Point mutations in a minibinder against a Sulfolobaceae HEAT repeat protein

The target is a HEAT repeat domain-containing protein from Sulfolobaceae: MEEKERVLSDLRELRVKSEDLFRYLQSDDKDIKHEAWVTAEKLIRSGKLELQPLLCFPDHGTRYRVWNLIPDLSNVKREVIISGIPCFLELLQDKDVNVRRLSWYVTLPKLLSYVNLADVKMLTDYCREVATGEWKDLLDETCREIQD

The starting design is a 93-residue minibinder: SKLRRLMREIVEMVRDAQENPDIYLDILDLLEEGFDLVKNELKNEGFDVDTDLMDELDELREKMEKAESDEEAVEIFYEFLDRVEEALDERER

Modelled complex:
Amino acid sequence: MEEKERVLSDLRELRVKSEDLFRYLQSDDKDIKHEAWVTAEKLIRSGKLELQPLLCFPDHGTRYRVWNLIPDLSNVKREVIISGIPCFLELLQDKDVNVRRLSWYVTLPKLLSYVNLADVKMLTDYCREVATGEWKDLLDETCREIQD
Amino acid sequence: SKLRRLMREIVEMVRDAQENPDIYLDILDLLEEGFDLVKNELKNEGFDVDTDLMDELDELREKMEKAESDEEAVEIFYEFLDRVEEALDERER
Repeated sequence: MEEKERVLSDLRELRVKSEDLFRYLQSDDKDIKHEAWVTAEKLIRSGKLELQPLLCFPDHGTRYRVWNLIPDLSNVKREVIISGIPCFLELLQDKDVNVRRLSWYVTLPKLLSYVNLADVKMLTDYCREVATGEWKDLLDETCREIQD
Repeated sequence: SKLRRLMREIVEMVRDAQENPDIYLDILDLLEEGFDLVKNELKNEGFDVDTDLMDELDELREKMEKAESDEEAVEIFYEFLDRVEEALDERER
């Protein structure tokens, strides 16, 4: 049995320790990384995976998905979420334009009750920088509303 | 419309991901995010009362998740976007 197929099977069957799951979430193999996220989301939603270590996760794609999931979670303490807010704010400045655009357009509106708006206002140039092309119309409302 | 512009930007993100496999969000992750974005915006525009449409979109999501390749998943996603475009056209009449 190939190691990749064993890893995918273990992920699909939820036979994975947190340490291994965190490694798989950073895999260069896109199939493993994707399946690791599918598994991680299931475990987060069911309360079987601690959220705190994921709030500042090194892989920014995974970090984005964690923060975008948070508004759906009912069993997470507010102080835990707030402790990670600086790591979310890094996504508003991310070098990957897709991560940055989605963080401004999708995720930030869902997290307004957790963020300090003054800190977000300091970052609006990052919003405007990616509000180009067809994104200009989509982000114009967001970048403008925060400005004031 | 805002939804049409969103759909065009999602298409651009998917094309960028097909050409650059080293981006942070994988192609399959982008497709799932794109589906969620469009479906949420459809709900904001009141399309969720059309249960036949919502069921069709959910079936396309399931088909996309069962795709055997990135190419197949992308094709199903474009089918989903085409169905949304059709629904928008119908409302505008």

The site is mostly helical. The binder's first helix sets L6 and M13 against a largely nonpolar surface formed by target L102, Y105, W135 and L138, while binder R5 and R8 form salt bridges with target D137 and E134, respectively. In the following loop, binder Y24 and L25 lie around target V99. The second helix reaches target H34, Y64, R65, N68 and V106. All structures and outcomes here are computed, so every statement about binding is a prediction and not a measurement.

The first variant carries the binder mutation L37E, and predicted binding is far weaker than for the starting design. L37, on the second helix, rests against target V106, whereas the glutamate variant has no reliable placement on the target. A charge is probably costly against this nonpolar side chain.

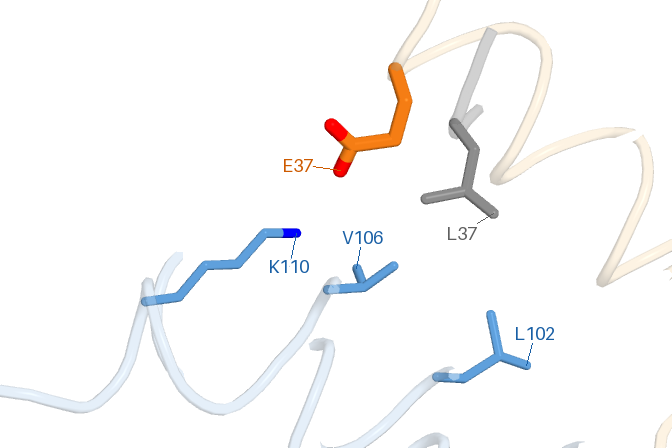
L37E near target L102, V106 and K110, with the old side chain in gray, the new one in orange and target residues in blue. The close-ups each come from a single predicted structure, whose polar contacts are dashed; a bond that most other predictions lack is treated as absent in the text.

With L37D, the predicted effect is also strongly negative, and the modelled binding mode is uncertain. Aspartate carries the same charge on a shorter side chain. Both results suggest that an acid cannot replace the hydrophobic contact with target V106, and L37 stays.

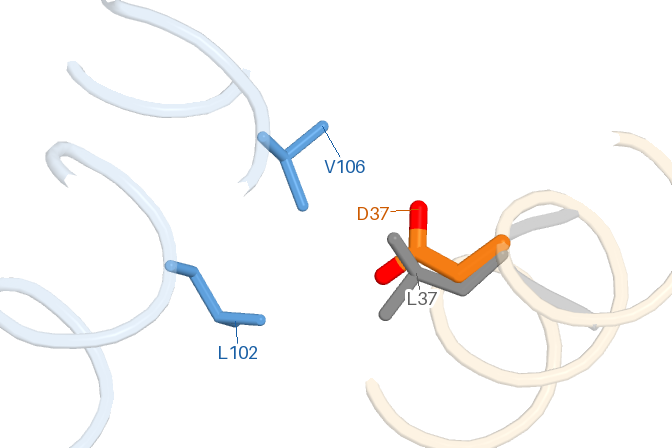
L37D laid onto the earlier design's pose, with target L102 and V106.

L6F is expected to reduce affinity and is not kept. The leucine, on the first helix, touches target Y105 and L138. The variant cannot be positioned with confidence, so its contacts offer no explanation.

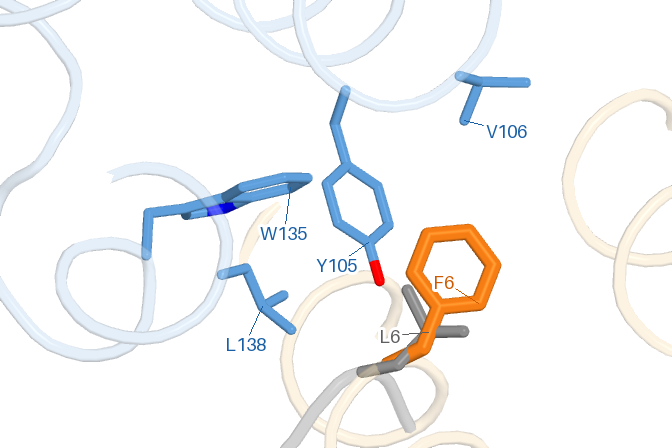
L6F with target Y105, V106, W135 and L138.

Y24P comes out ahead in the prediction. The loop tyrosine lies against target H60, D94, D96 and V99, with a backbone hydrogen bond to D96. Proline retains contact with target D96 and V99, and the backbone hydrogen bond is now to target K33. Because its ring restricts the backbone, proline may hold the loop in a suitable shape despite covering less surface. This variant becomes the best design so far.

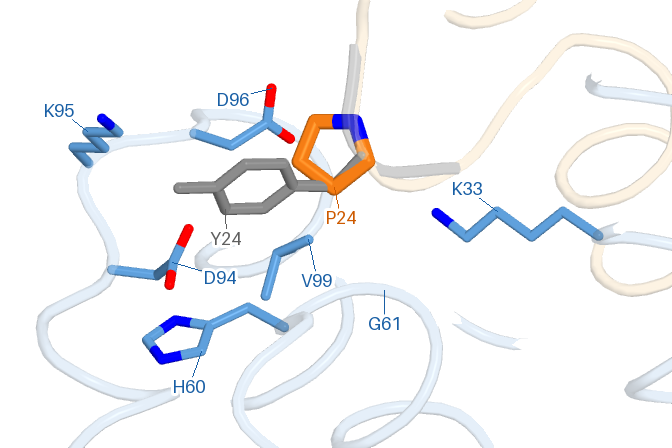
Y24P with target K33, H60, D94, D96 and V99.

Adding D16V leaves predicted binding about the same. The aspartate, on the first helix, has no consistent partner, and valine only grazes target V97 and N98. Elsewhere, gains that include a salt bridge from binder E12 to target R101 may be offset by the lost hydrogen bond from binder E9 to target W135. D16 is retained.

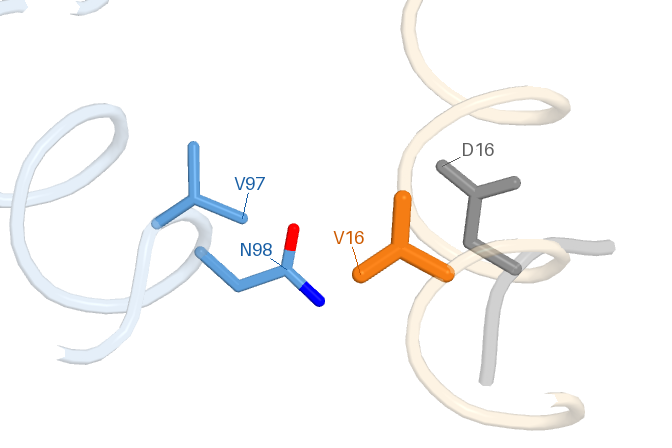
D16V beside target V97 and N98.

With L25I, computed binding goes down. In the best design so far, this loop leucine fits against target G61, Y64, R65 and V99, of which isoleucine keeps only Y64 and V99. Binder E33 also loses packing against target Y64 and L102. The side chains are isomers, so shape is the likely cause, and the mutation is dropped.

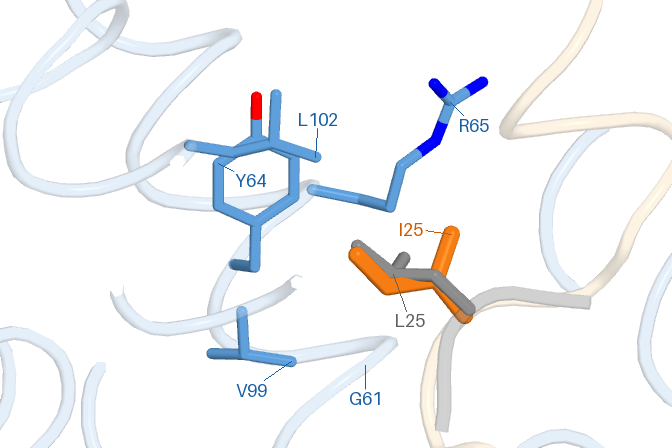
L25I with target G61, Y64, R65, V99 and L102.

L28F has an essentially neutral predicted effect and is not adopted. Either side chain at this second-helix position lies against target H34, and the variant loses a salt bridge between binder E32 and target R65. The ring appears to offer no net advantage.

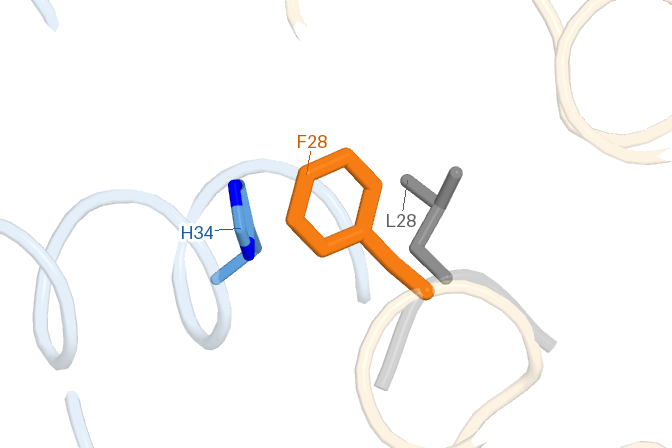
L28F beside target H34.

R5K is expected to enhance affinity greatly. In the best design so far, this first-helix arginine only brushes target L138, without the salt bridge seen in the starting model. Lysine pairs with target D137 and lies along target E134, while binder L6 and L30 gain contacts with target L138 and N98, respectively. The charge is unchanged, so lysine's shorter, narrower side chain probably fits this acidic patch better. R5K is carried forward with Y24P.

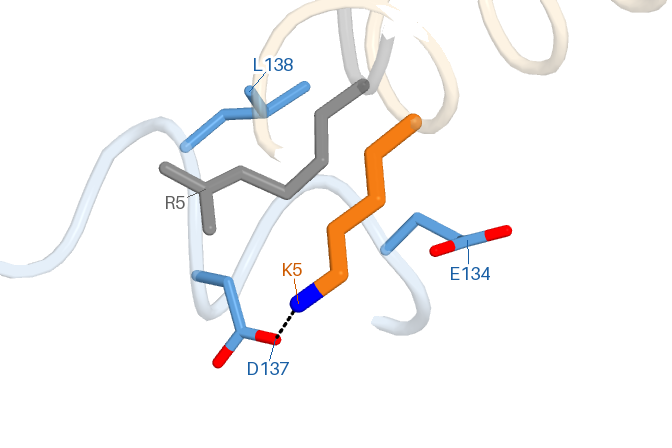
R5K with target E134, D137 and L138.

R8A comes out far behind Y24P+R5K in the prediction. Alanine gives up the salt bridge to target E134 and finds no lasting contact of its own. Binder K5, a helical turn away, also loses its packing against that glutamate. R8 is kept, and seems both to complement the target's negative charge and to help seat this end of the helix.

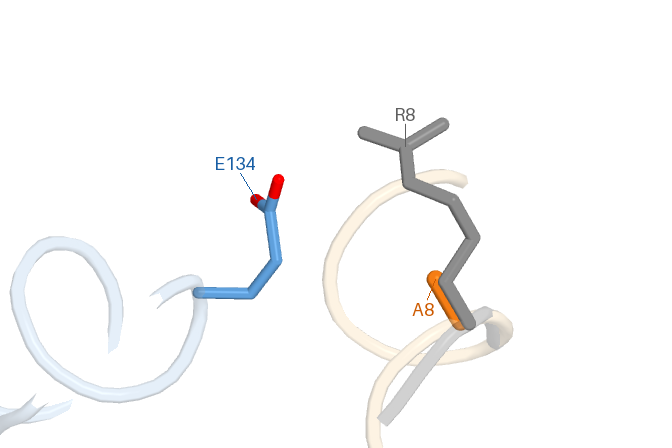
R8A beside target E134.

For L25M, predicted binding is much weaker. Methionine touches target Y64 and L102 but loses leucine's contacts with target G61, R65 and V99. Binder K5 gains packing against target D137, while binder L30 parts from target N98. The flexible, unbranched chain apparently fills the site less well, and it is rejected.

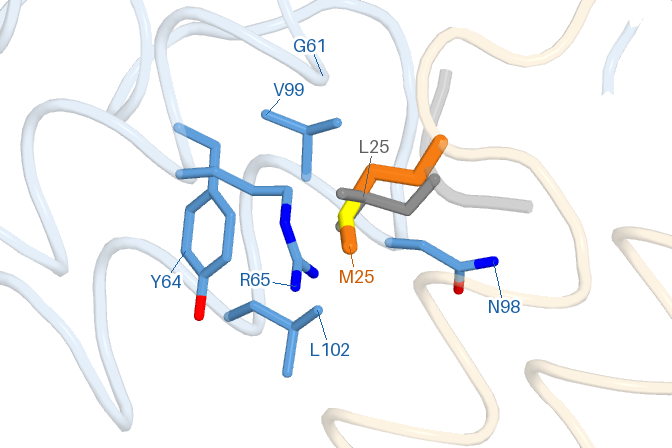
L25M with target G61, Y64, R65, N98, V99 and L102.

The predicted effect of L25Y is strongly negative. No dependable arrangement of the complex emerges, so new contacts cannot be assigned. Tyrosine may be too bulky for the space that leucine occupies between target G61, Y64, R65 and V99.

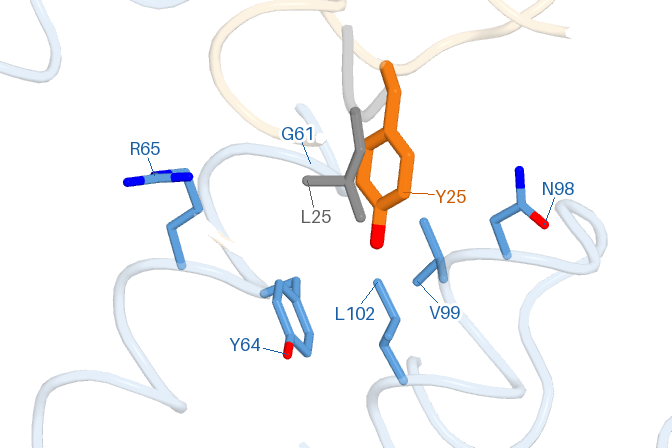
L25Y among target G61, Y64, R65, N98, V99 and L102.

With L25V, computed binding falls sharply, again without a trustworthy pose. Valine is shorter than leucine and may not reach the same surface. Together with the isoleucine, methionine and tyrosine results, this suggests that the position needs leucine's particular length and branching. L25 remains.

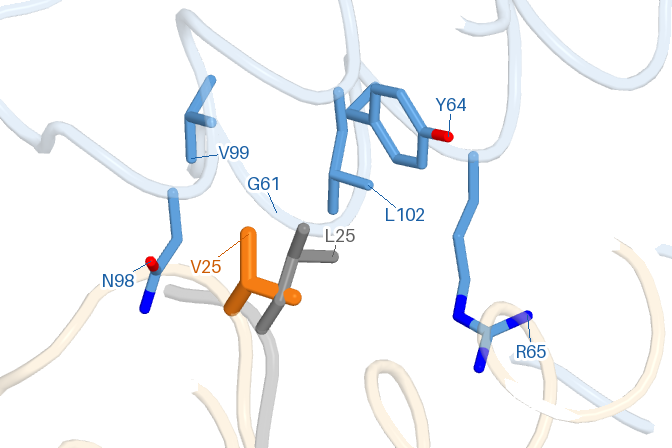
L25V near target G61, Y64, R65, N98, V99 and L102.

I23S makes predicted binding stronger. The loop isoleucine makes only glancing contact with target D96, and serine has no stable partner, so the benefit is probably indirect. Binder D16 gains a hydrogen bond to target N98, binder L25 meets the same asparagine, and binder K5 gains packing against target D137. In exchange, binder L6 leaves target L138, and hydrogen bonds are lost from binder E9 to the target E134 backbone and from binder P24 to target K33. A small polar residue may let the loop settle differently. The best design so far is now Y24P+R5K+I23S.

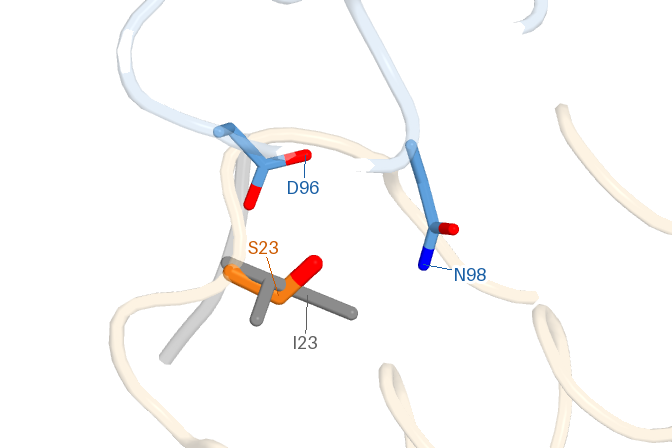
I23S with target D96 and N98.

K2R produces no appreciable change in computed binding. Near the start of the first helix, lysine leans on target Y105, whereas arginine contacts target L138 and hydrogen-bonds to its backbone. The exchange appears to be even, and K2 stays.

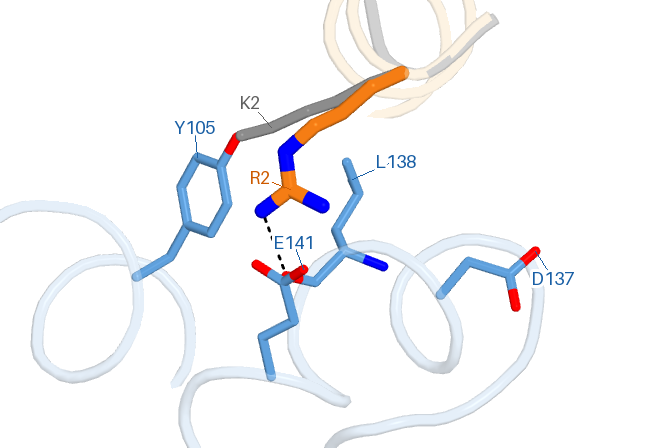
K2R with target Y105, D137, L138 and E141.

L6F, now made on Y24P+R5K+I23S, comes out about level in the prediction and is not carried forward. Phenylalanine keeps leucine's contact with target Y105 and adds target W135. Binder K2 gains a salt bridge to target E141, while binder E9 loses packing against target L138. The same mutation weakens predicted binding in the starting design, so tolerance of the ring seems to depend on the rest of the binder.

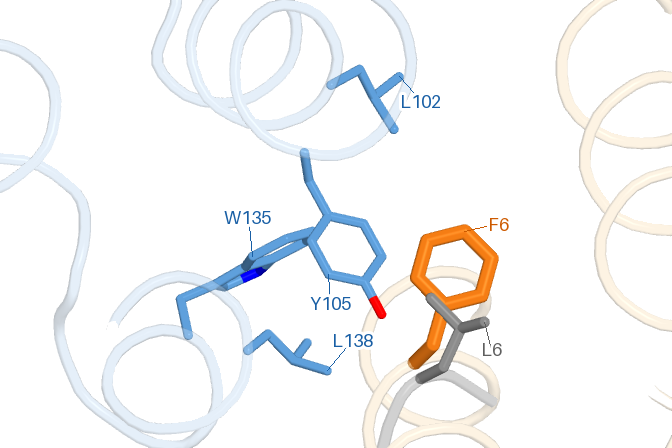
L6F with target L102, Y105, W135 and L138.

L28Y is expected to reduce affinity. Tyrosine rests against target H34 as leucine does, but binder D26 and D29 lose their hydrogen bonds to that histidine, and binder D16 loses its bond to target N98. New contacts, including a salt bridge from binder D29 to target R65, apparently do not compensate. Since phenylalanine is tolerated here, the hydroxyl may be responsible, although that comparison involves an earlier design.

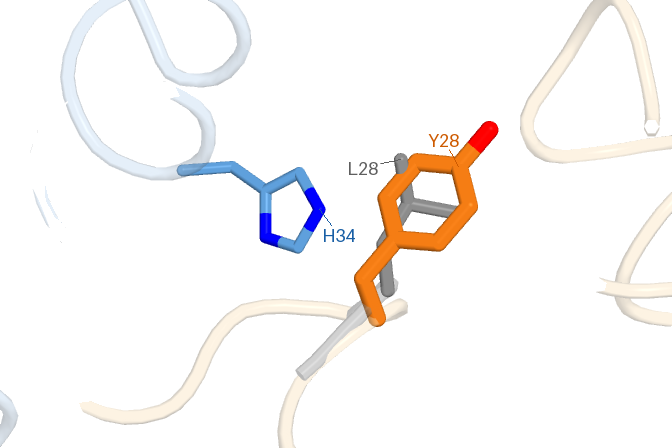
L28Y beside target H34.

The best design overall is R5K+I23S+Y24P, with a confidently modelled interface and far stronger predicted binding than the start: SKLRKLMREIVEMVRDAQENPDSPLDILDLLEEGFDLVKNELKNEGFDVDTDLMDELDELREKMEKAESDEEAVEIFYEFLDRVEEALDERER

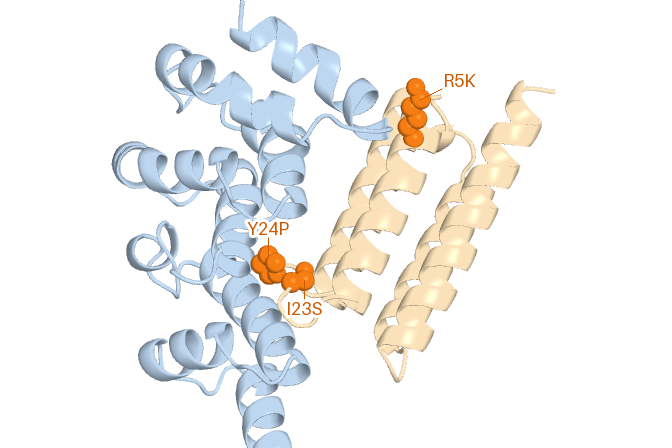
The final complex, with the target in pale blue, the binder in pale orange and the side chains that differ from the start as orange spheres.

Against this target, the predictions favor positive side chains facing target E134 and D137, specifically lysine at binder position 5 and arginine at position 8. They favor leucine at binder position 25, beside target V99, and a nonpolar residue such as leucine at position 37, against target V106. In the binder loop, they prefer serine at 23 and proline at 24 to the larger original residues. The modelled interface also includes binder E9 and M13 against target W135, binder D26 and D29 at target H34, and binder E33 at target Y64, R65 and N68, although no variant tests these positions directly.

The predictions disfavor an acid at binder position 37, alanine at 8, tyrosine at 28 and every replacement tried at 25, even close relatives of leucine. Enlarging binder L6 or L28 to phenylalanine brings no predicted gain, which suggests that this site rewards matched shape and well-placed charge more than added bulk.